The target is an OmpR/PhoB-type domain-containing protein from Streptomycetaceae, and the sequence here may cover only one domain of it.

Target sequence: MALRYPRLDALFSDHPAPARRPAPRPAPAPGLVVDTEQRTVTVEGRPVTMPYLEFELLAHLVGNPLRVHSRRQLMENVWGRPDSGDSRTVATHIARIRRKLGPGHREAIATVRQIGYKYDPRLARTA

Its binding site spans a largely helical surface and the adjoining strands and loops. The binder is a 121-residue nanobody.

Starting sequence: QVQLQESGGGLVQAGGSLRLSCAASGRTSGILATGWYRQAPGKERELVATIFSNGGPHYADSVRGRFTIARDNAKNTVYLQMNSLNPEDTAVYYCNADEIDDDDDDYYEYWGQGTQVTVSS

Predicted complex (target, then binder):
């Protein structure tokens, strides 16, 4: 016959964690490697060639995961220019990146309606 | 909104050819890219070919040299000519388009319903 102590998880459910730490930035989804020093992109082990601005845009998004970037912010931070009102420049580069990343990884480059774009590694489907 | 309609799939013997069509209708001026994906049973959907509104065609390595993508702007139609077909090309082929909508400045993705291609040995 075994006498059991009450379940400890019930007794400690109200206790806060002893220390707060800043949430770490999410890592890129498994299978996507963006190396900013060598300026290389590898998707599921396959090298992917990207022109300068496609690479800069991808690196900026992956380096700031979950943050939503407007067209204006991307023009300033990636192109180094003010937004001229041309919505096609950023969108065209996003389309090129998505198609080069391919199914599974393109989903992580998310459109946030009426705001802009973000990299969300939780949306990738790595299979 | 953009609507995509595929046609041209069917049954063909290995070594044969098929031509797929993807007709786009609706507000097509914002289309940035149109292309083809395929999905074989039990596999993930994979890119086959893309043509960009401001550039030339791009192909997956598995189809390069056998498939040709082309655009007819007057008909708002993208074609995929598939030559030297083999059984591994058997799949449902989906047309896909990327668009920036002039009204809300947002990025949209559209898919067709798919067309079956079956290559018999």

All structures and outcomes here come from computing and comparing models of the complex, and none is measured. Numbering runs sequentially along each chain rather than following an antibody scheme. Target residues are marked as such, and the rest belong to the binder.

## Design 1: Gly56 and Asn96

This design puts threonine in place of Gly56 in CDR2 and aspartate in place of Asn96 in CDR3. Gly56 has no stable contact, while Asn96 hydrogen-bonds to target Arg99. The variant is predicted to bind better than the start, and both changes are kept.

Asp96 forms salt bridges with target Arg99 and Arg106, and Leu32 gains contact with target Ala95. Thr56 finds no partner, so charge pairing is the likelier explanation, although neither change is tested alone.

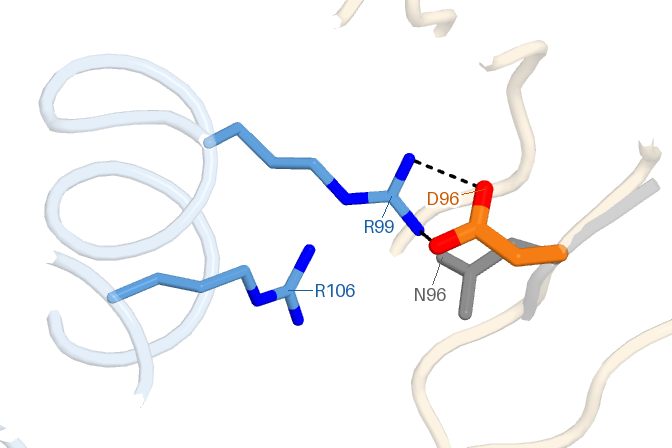
Aspartate in place of Asn96 with target Arg99 and Arg106, showing the old side chain in gray, the new in orange and target residues in blue. The close-ups each come from a single predicted structure, whose polar contacts are dashed; a bond that most other predictions lack is treated as absent in the text.

## Design 2: Asp106

Methionine goes in place of Asp106, a CDR3 residue that salt-bridges target Arg113 and hydrogen-bonds to the backbone and side chain of target Gln114. Think of this as a large downgrade to predicted binding, and it is dropped.

The binder can no longer be placed reliably. Methionine lacks aspartate's charge and side-chain oxygens, so it probably cannot sustain these polar contacts.

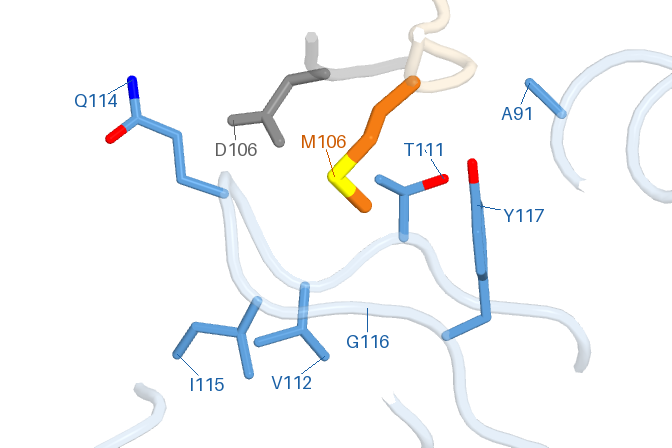
Methionine in place of Asp106, with target residues including Thr111, Gln114 and Tyr117.

## Design 3: Phe52, Ala97 and Tyr108

The changes are histidine in place of Phe52, valine in place of Ala97 and phenylalanine in place of Tyr108. In CDR2, Phe52 lies against target Arg96 and Arg99. In CDR3, Ala97 grazes target Arg99 and Tyr108 rests on target Arg113. The variant is modelled as a far worse binder than the best design so far and is set aside.

Its position on the target is too uncertain to show which change is responsible.

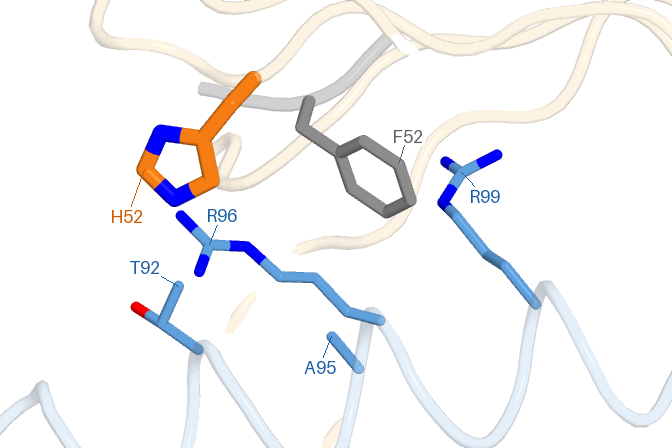
Histidine in place of Phe52, with target Thr92, Ala95, Arg96 and Arg99.

## Design 4: Asp102 and Tyr107

CDR3 takes asparagine in place of Asp102 and glutamine in place of Tyr107. Asp102 has no lasting partner, whereas Tyr107 nestles among target Ala91, Ile94, Ala95, Arg98 and Tyr117. Between this variant and the best design so far, the better predicted binder is the existing design, by a wide margin.

No dependable arrangement emerges. Losing the ring's packing is a plausible cause, but this design cannot separate the changes.

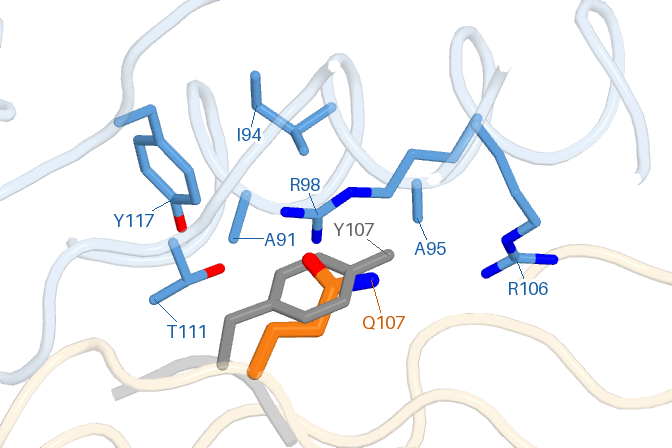
Glutamine in place of Tyr107, with target residues including Ala91, Ile94, Ala95, Arg98 and Tyr117.

## Design 5: Asp101, Asp102 and Asp105

This design has asparagine in place of both Asp101 and Asp102, and glycine in place of Asp105. Of these CDR3 residues, only Asp105 has a consistent contact, touching and hydrogen-bonding to target Ser87. Predicted binding rises, and all three changes carry forward.

The asparagines remain unpaired, and Gly105 only brushes target Ser87. In CDR1, the Ile31 backbone gains a hydrogen bond to target Arg88, and Leu32 reaches target Arg88 and Thr92. Asp104 loses its backbone bond to target Gln114. Less crowding of negative charge, or added flexibility, may let the binder settle more closely.

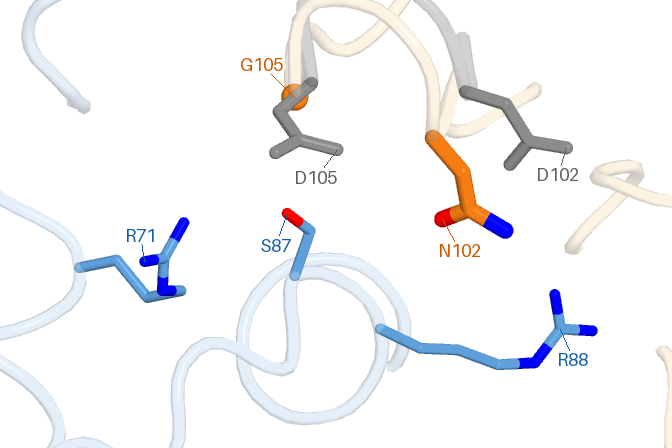
Glycine in place of Asp105 and asparagine in place of Asp102, with target Arg71, Ser87 and Arg88.

## Design 6: Pro57 and Tyr107

Isoleucine goes in place of Pro57, a CDR2 residue without a stable contact, and glutamine in place of Tyr107. Besides its ring packing, Tyr107 bonds through its backbone to target Arg113. The variant is expected to bind far worse, and neither change stays.

Ile57 remains unengaged. Gln107 hydrogen-bonds to target Tyr117 and the backbone of target Ala91, but gives up target Ala95, Arg98 and Arg113. Asp98 also loses its salt bridge to target Arg106. The new polar bonds seem a poor exchange for these losses.

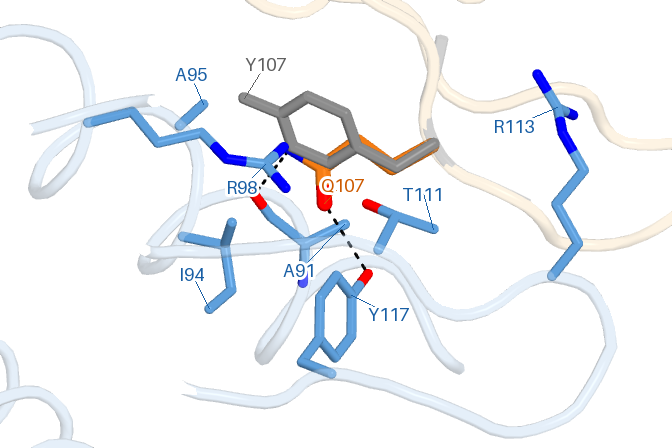
Glutamine in place of Tyr107, with target residues including Ala91, Arg113 and Tyr117.

## Design 7: Tyr107

Here the only change is glutamine in place of Tyr107, whose ring lies between the target's helix and target Tyr117. It amounts to a large downgrade in computed binding and is discarded.

Gln107 makes the same new hydrogen bonds and keeps the backbone bond to target Arg113, yet again misses target Ala95 and Arg98. Ile31 and Leu32 lose their hold on target Arg88. This change alone is enough to do the damage, probably because a slim polar side chain cannot cover the largely nonpolar patch.

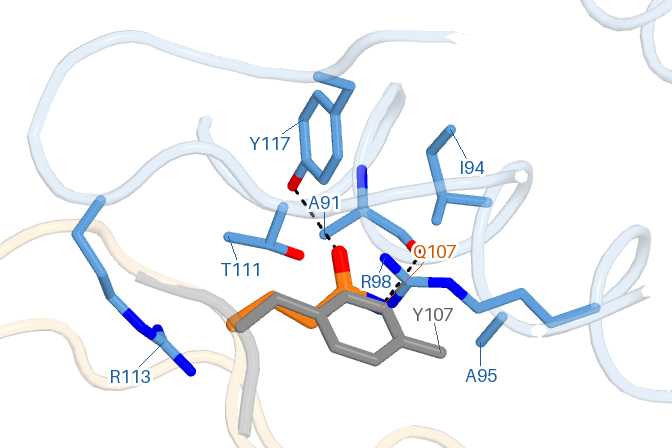
Glutamine in place of Tyr107, with target residues including Ile94, Ala95, Arg98 and Tyr117.

## Design 8: Ile100

Valine goes in place of Ile100, which sits in CDR3 against target Ser87 and Ala91. The variant is predicted to be a much poorer binder than the best design so far, so isoleucine stays.

Val100 touches target Arg88 and Ala91 but no longer target Ser87, and the CDR1 contacts gained in design 5 disappear. Isoleucine's extra carbon may help seat both loops against the helix.

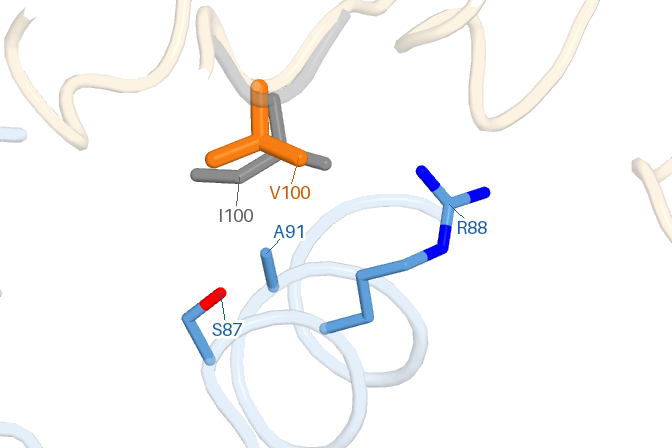
Valine in place of Ile100, with target Ser87, Arg88 and Ala91.

## Design 9: Leu32, Asp106 and Tyr108

This design combines isoleucine in place of Leu32, asparagine in place of Asp106 and arginine in place of Tyr108. Leu32 lies along target Arg88, Ala91, Thr92 and Ala95. Asp106 engages target Arg113 and Gln114, and Tyr108 leans on that same arginine. Of the two, the best design so far is much the better predicted binder, and it stands.

The variant's placement is unreliable. Removing an acid and adding a base beside target Arg113 could be unfavorable, though the altered branching at position 32 may also matter.

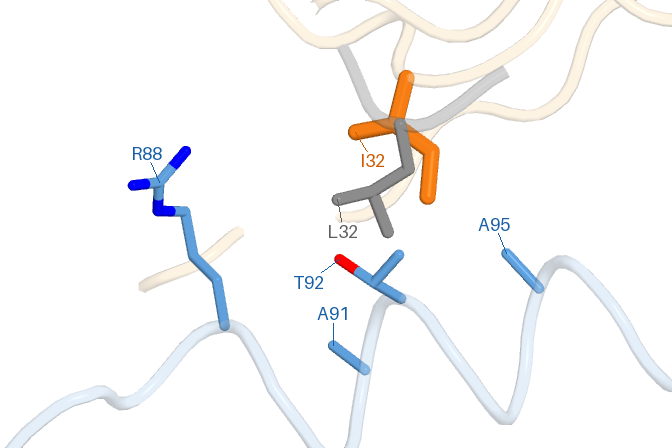
Isoleucine in place of Leu32, with target Arg88, Ala91, Thr92 and Ala95.

## Design 10: Leu32, Gly35 and Asp98

The changes are glycine in place of Leu32, aspartate in place of Gly35 and glutamate in place of Asp98. In CDR1, Leu32 covers part of the target's helix and Gly35 skims target Arg99. In CDR3, Asp98 salt-bridges target Arg99 and Arg106. Modelled binding drops sharply, and nothing is kept.

The new contacts cannot be established. Lost packing, crowding at position 35 and an overlong acid are all possible causes.

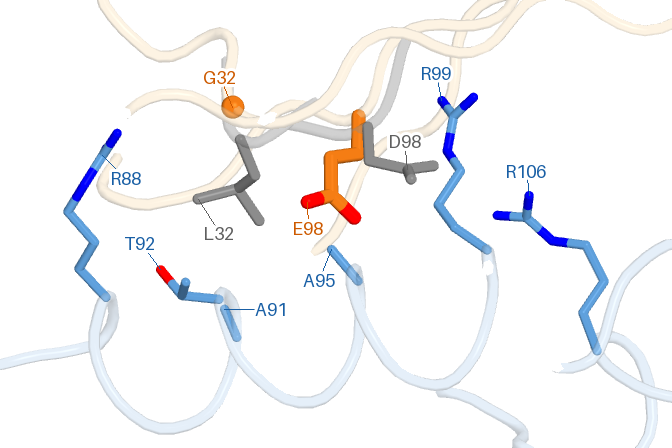
Glutamate in place of Asp98 and glycine in place of Leu32, overlaid on the earlier design's pose, with target residues including Ala91, Ala95, Arg99 and Arg106.

## Design 11: Leu32, Asp106 and Tyr107

This design has isoleucine in place of Leu32, glutamate in place of Asp106 and asparagine in place of Tyr107. Leu32 and Tyr107 press against the target's helix, while Asp106 holds target Arg113 and Gln114. The variant is predicted to bind far worse and is dropped.

Ile32 retains only target Thr92 and Ala95, and Glu106 and Asn107 make merely glancing contacts. Keeping the charge at position 106 may not suffice when the side chain lengthens and the neighboring ring is gone.

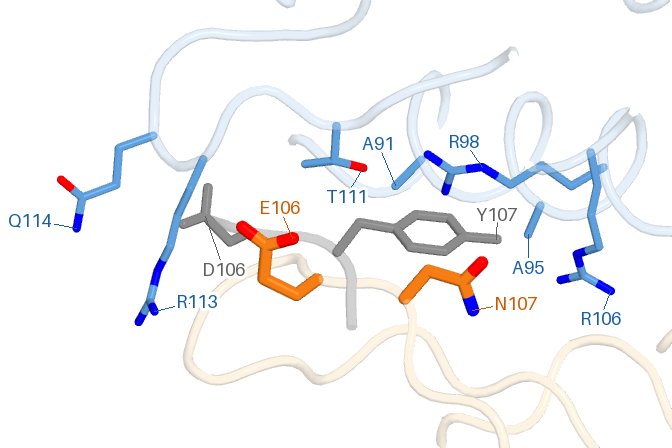
Asparagine in place of Tyr107 and glutamate in place of Asp106, with target residues including Ala95, Arg98, Arg113 and Gln114.

## Design 12: His58, Asp96 and Tyr107

Aspartate goes in place of both His58 and Tyr107, and asparagine in place of Asp96. His58, in CDR2, touches target Lys100. Asp96 pairs with target Arg99 and Arg106, and Tyr107 covers the patch around target Ile94. Think of the set as a steep downgrade to predicted binding, with nothing retained.

Asp58 salt-bridges target Lys100, while Asp107 salt-bridges target Arg98 and hydrogen-bonds to target Thr111. Asn96 has just a hydrogen bond to target Arg99. The new charge pairs apparently cannot offset the lost ring and the lost bridges at position 96.

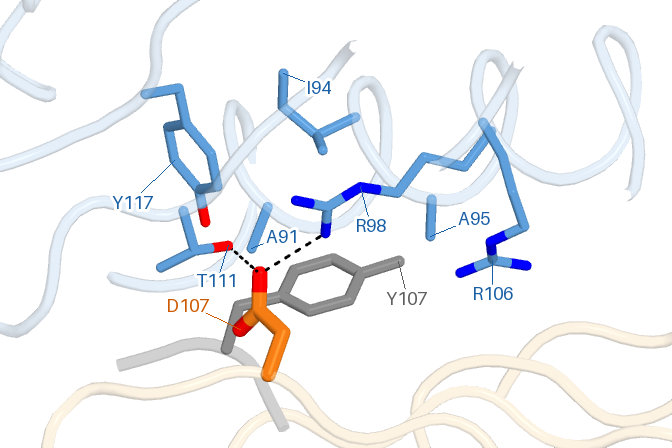
Aspartate in place of Tyr107, with target residues including Ile94, Arg98, Thr111 and Tyr117.

## Design 13: Asp106

The sole change is asparagine in place of Asp106, the partner of target Arg113 and Gln114. The variant is computed to be a far weaker binder than the best design so far, so aspartate remains.

Asn106 still touches target Arg113 and bonds to the backbone of target Gln114. The salt bridge and the bond to that glutamine's side chain vanish, as does Tyr107's backbone bond to target Arg113. Since size hardly changes, the carboxylate itself seems to support this network.

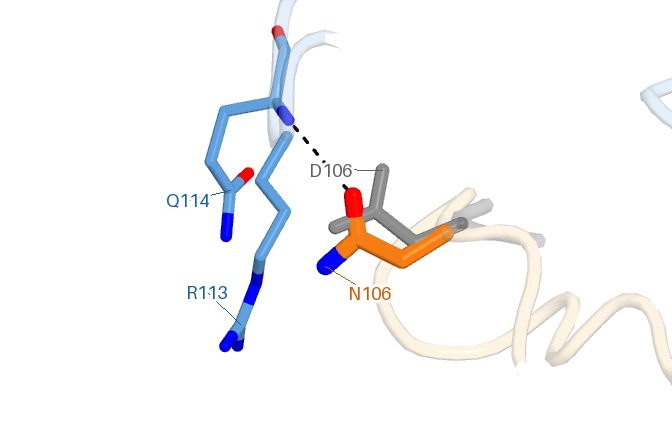
Asparagine in place of Asp106, with target Arg113 and Gln114.

## Design 14: Glu99

Tryptophan goes in place of Glu99, a CDR3 residue with no persistent target contact. Between the best design so far and this variant, the better predicted binder is the variant, which carries forward.

Trp99 has no stable partner either. The Ser29 backbone gains a hydrogen bond to target Arg88, while Leu32 loses target Thr92 and Asp106 loses its salt bridge to target Arg113. These contacts do not explain the gain, though an effect on loop shape is possible.

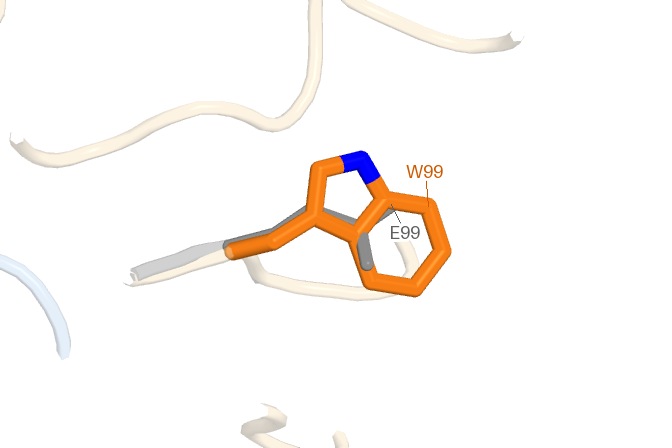
Tryptophan in place of Glu99, with no target residue near enough to draw.

## Design 15: Tyr107

This design puts leucine in place of Tyr107, which contacts target Ala91, Ile94, Ala95, Arg98 and Tyr117. Predicted binding drops, and tyrosine is retained.

Leu107 keeps target Ala91, Ile94 and Ala95 and the backbone bond to target Arg113, but misses target Arg98 and Tyr117. The loss is milder than with glutamine, albeit from a different parent design. This suggests that nonpolar character helps and that the ring's reach adds more.

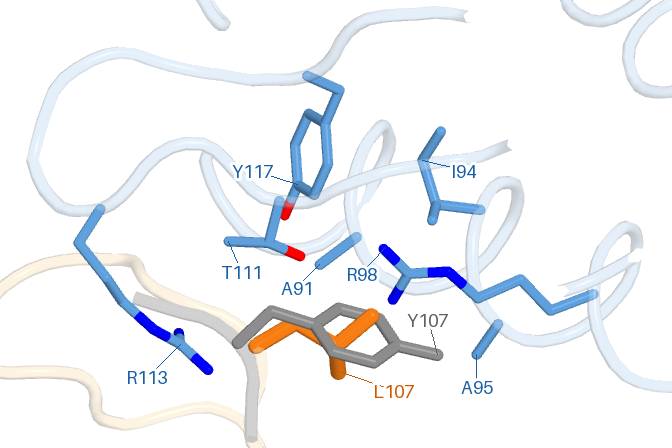
Leucine in place of Tyr107, with target residues including Ala91, Ile94, Ala95, Arg98 and Tyr117.

## Design 16: Ile31, Gly35 and Tyr108

The changes are tyrosine in place of Ile31, alanine in place of Gly35 and phenylalanine in place of Tyr108. The Ile31 backbone bonds to target Arg88, Gly35 grazes target Arg99, and Tyr108 rests on target Arg113. The variant is expected to bind much worse and is set aside.

Tyr31 and Phe108 have no firm contacts, and Ala35 still only grazes target Arg99. Thr50 loses its hydrogen bond to that arginine, His58 leaves target Lys100, and Asp106 loses a bond to target Gln114. Such scattered losses suggest a shift in seating that cannot be assigned to one change.

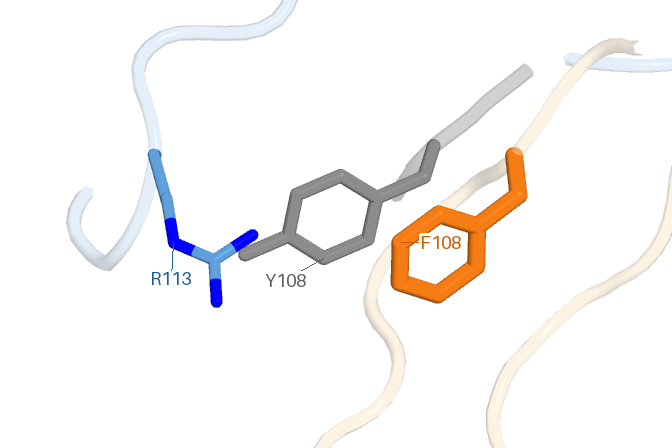
Phenylalanine in place of Tyr108, with target Arg113.

## Design 17: Gly30 and Asp106

Alanine goes in place of Gly30, which brushes target Arg88 from CDR1, and glycine in place of Asp106, which contacts target Arg113 and hydrogen-bonds to target Gln114. The pair is a major downgrade to modelled binding and is not kept.

Ala30 remains peripheral, and Gly106 scarcely reaches target Arg113. Asp104 picks up a salt bridge to that arginine and a backbone bond to target Gln114, while Ile100 loses target Ser87 and Arg88. The loop appears to rearrange without making up for what it loses.

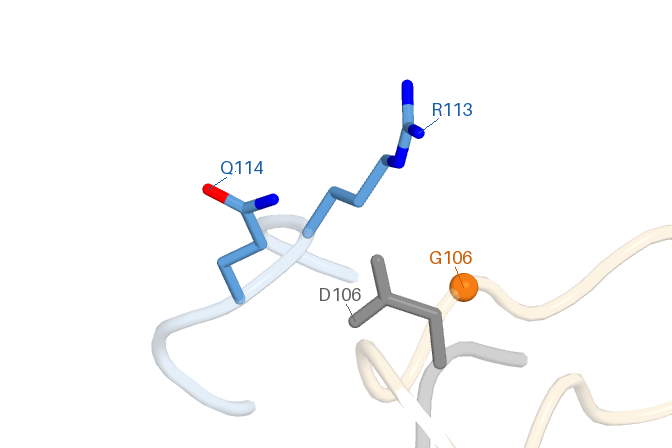
Glycine in place of Asp106, with target Arg113 and Gln114.

## What the target favors

The overall best is design 14, which is confidently modelled and predicted to bind far better than the start. It carries Thr56 and Asp96 from design 1, Asn101, Asn102 and Gly105 from design 5, and its own Trp99.

Final sequence: QVQLQESGGGLVQAGGSLRLSCAASGRTSGILATGWYRQAPGKERELVATIFSNGTPHYADSVRGRFTIARDNAKNTVYLQMNSLNPEDTAVYYCDADWINNDDGDYYEYWGQGTQVTVSS

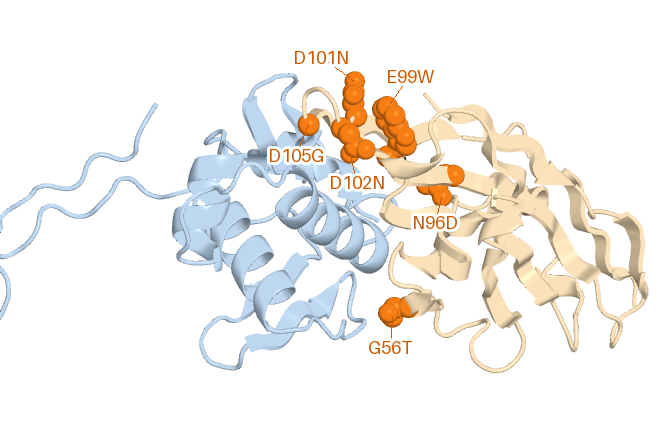
The whole final complex, with the target in pale blue, the binder in pale orange and side chains that differ from the start as orange spheres.

The predictions favor precisely placed acids on this arginine-rich site. Asp96 and Asp98 pair with target Arg99, while Asp98 and Glu109 pair with target Arg106. Position 106 favors aspartate, whose hydrogen bonds to target Gln114 persist even when its salt bridge does not. More negative charge is not better in itself, since the best design sheds the acids at positions 99, 101, 102 and 105.

They also favor close packing along the target's helix, with single changes supporting tyrosine at position 107 and isoleucine at position 100. Leu32, Phe52 and Tyr108 add nonpolar or aromatic surface, although they are only changed in combinations. Tyr37, Leu47, Thr50, His58 and the CDR1 backbone complete the interface.

For predicted binding, avoid smaller or more polar replacements for Tyr107, shortening Ile100, and replacing Asp106. Positions with little direct contact look like the safer places to explore.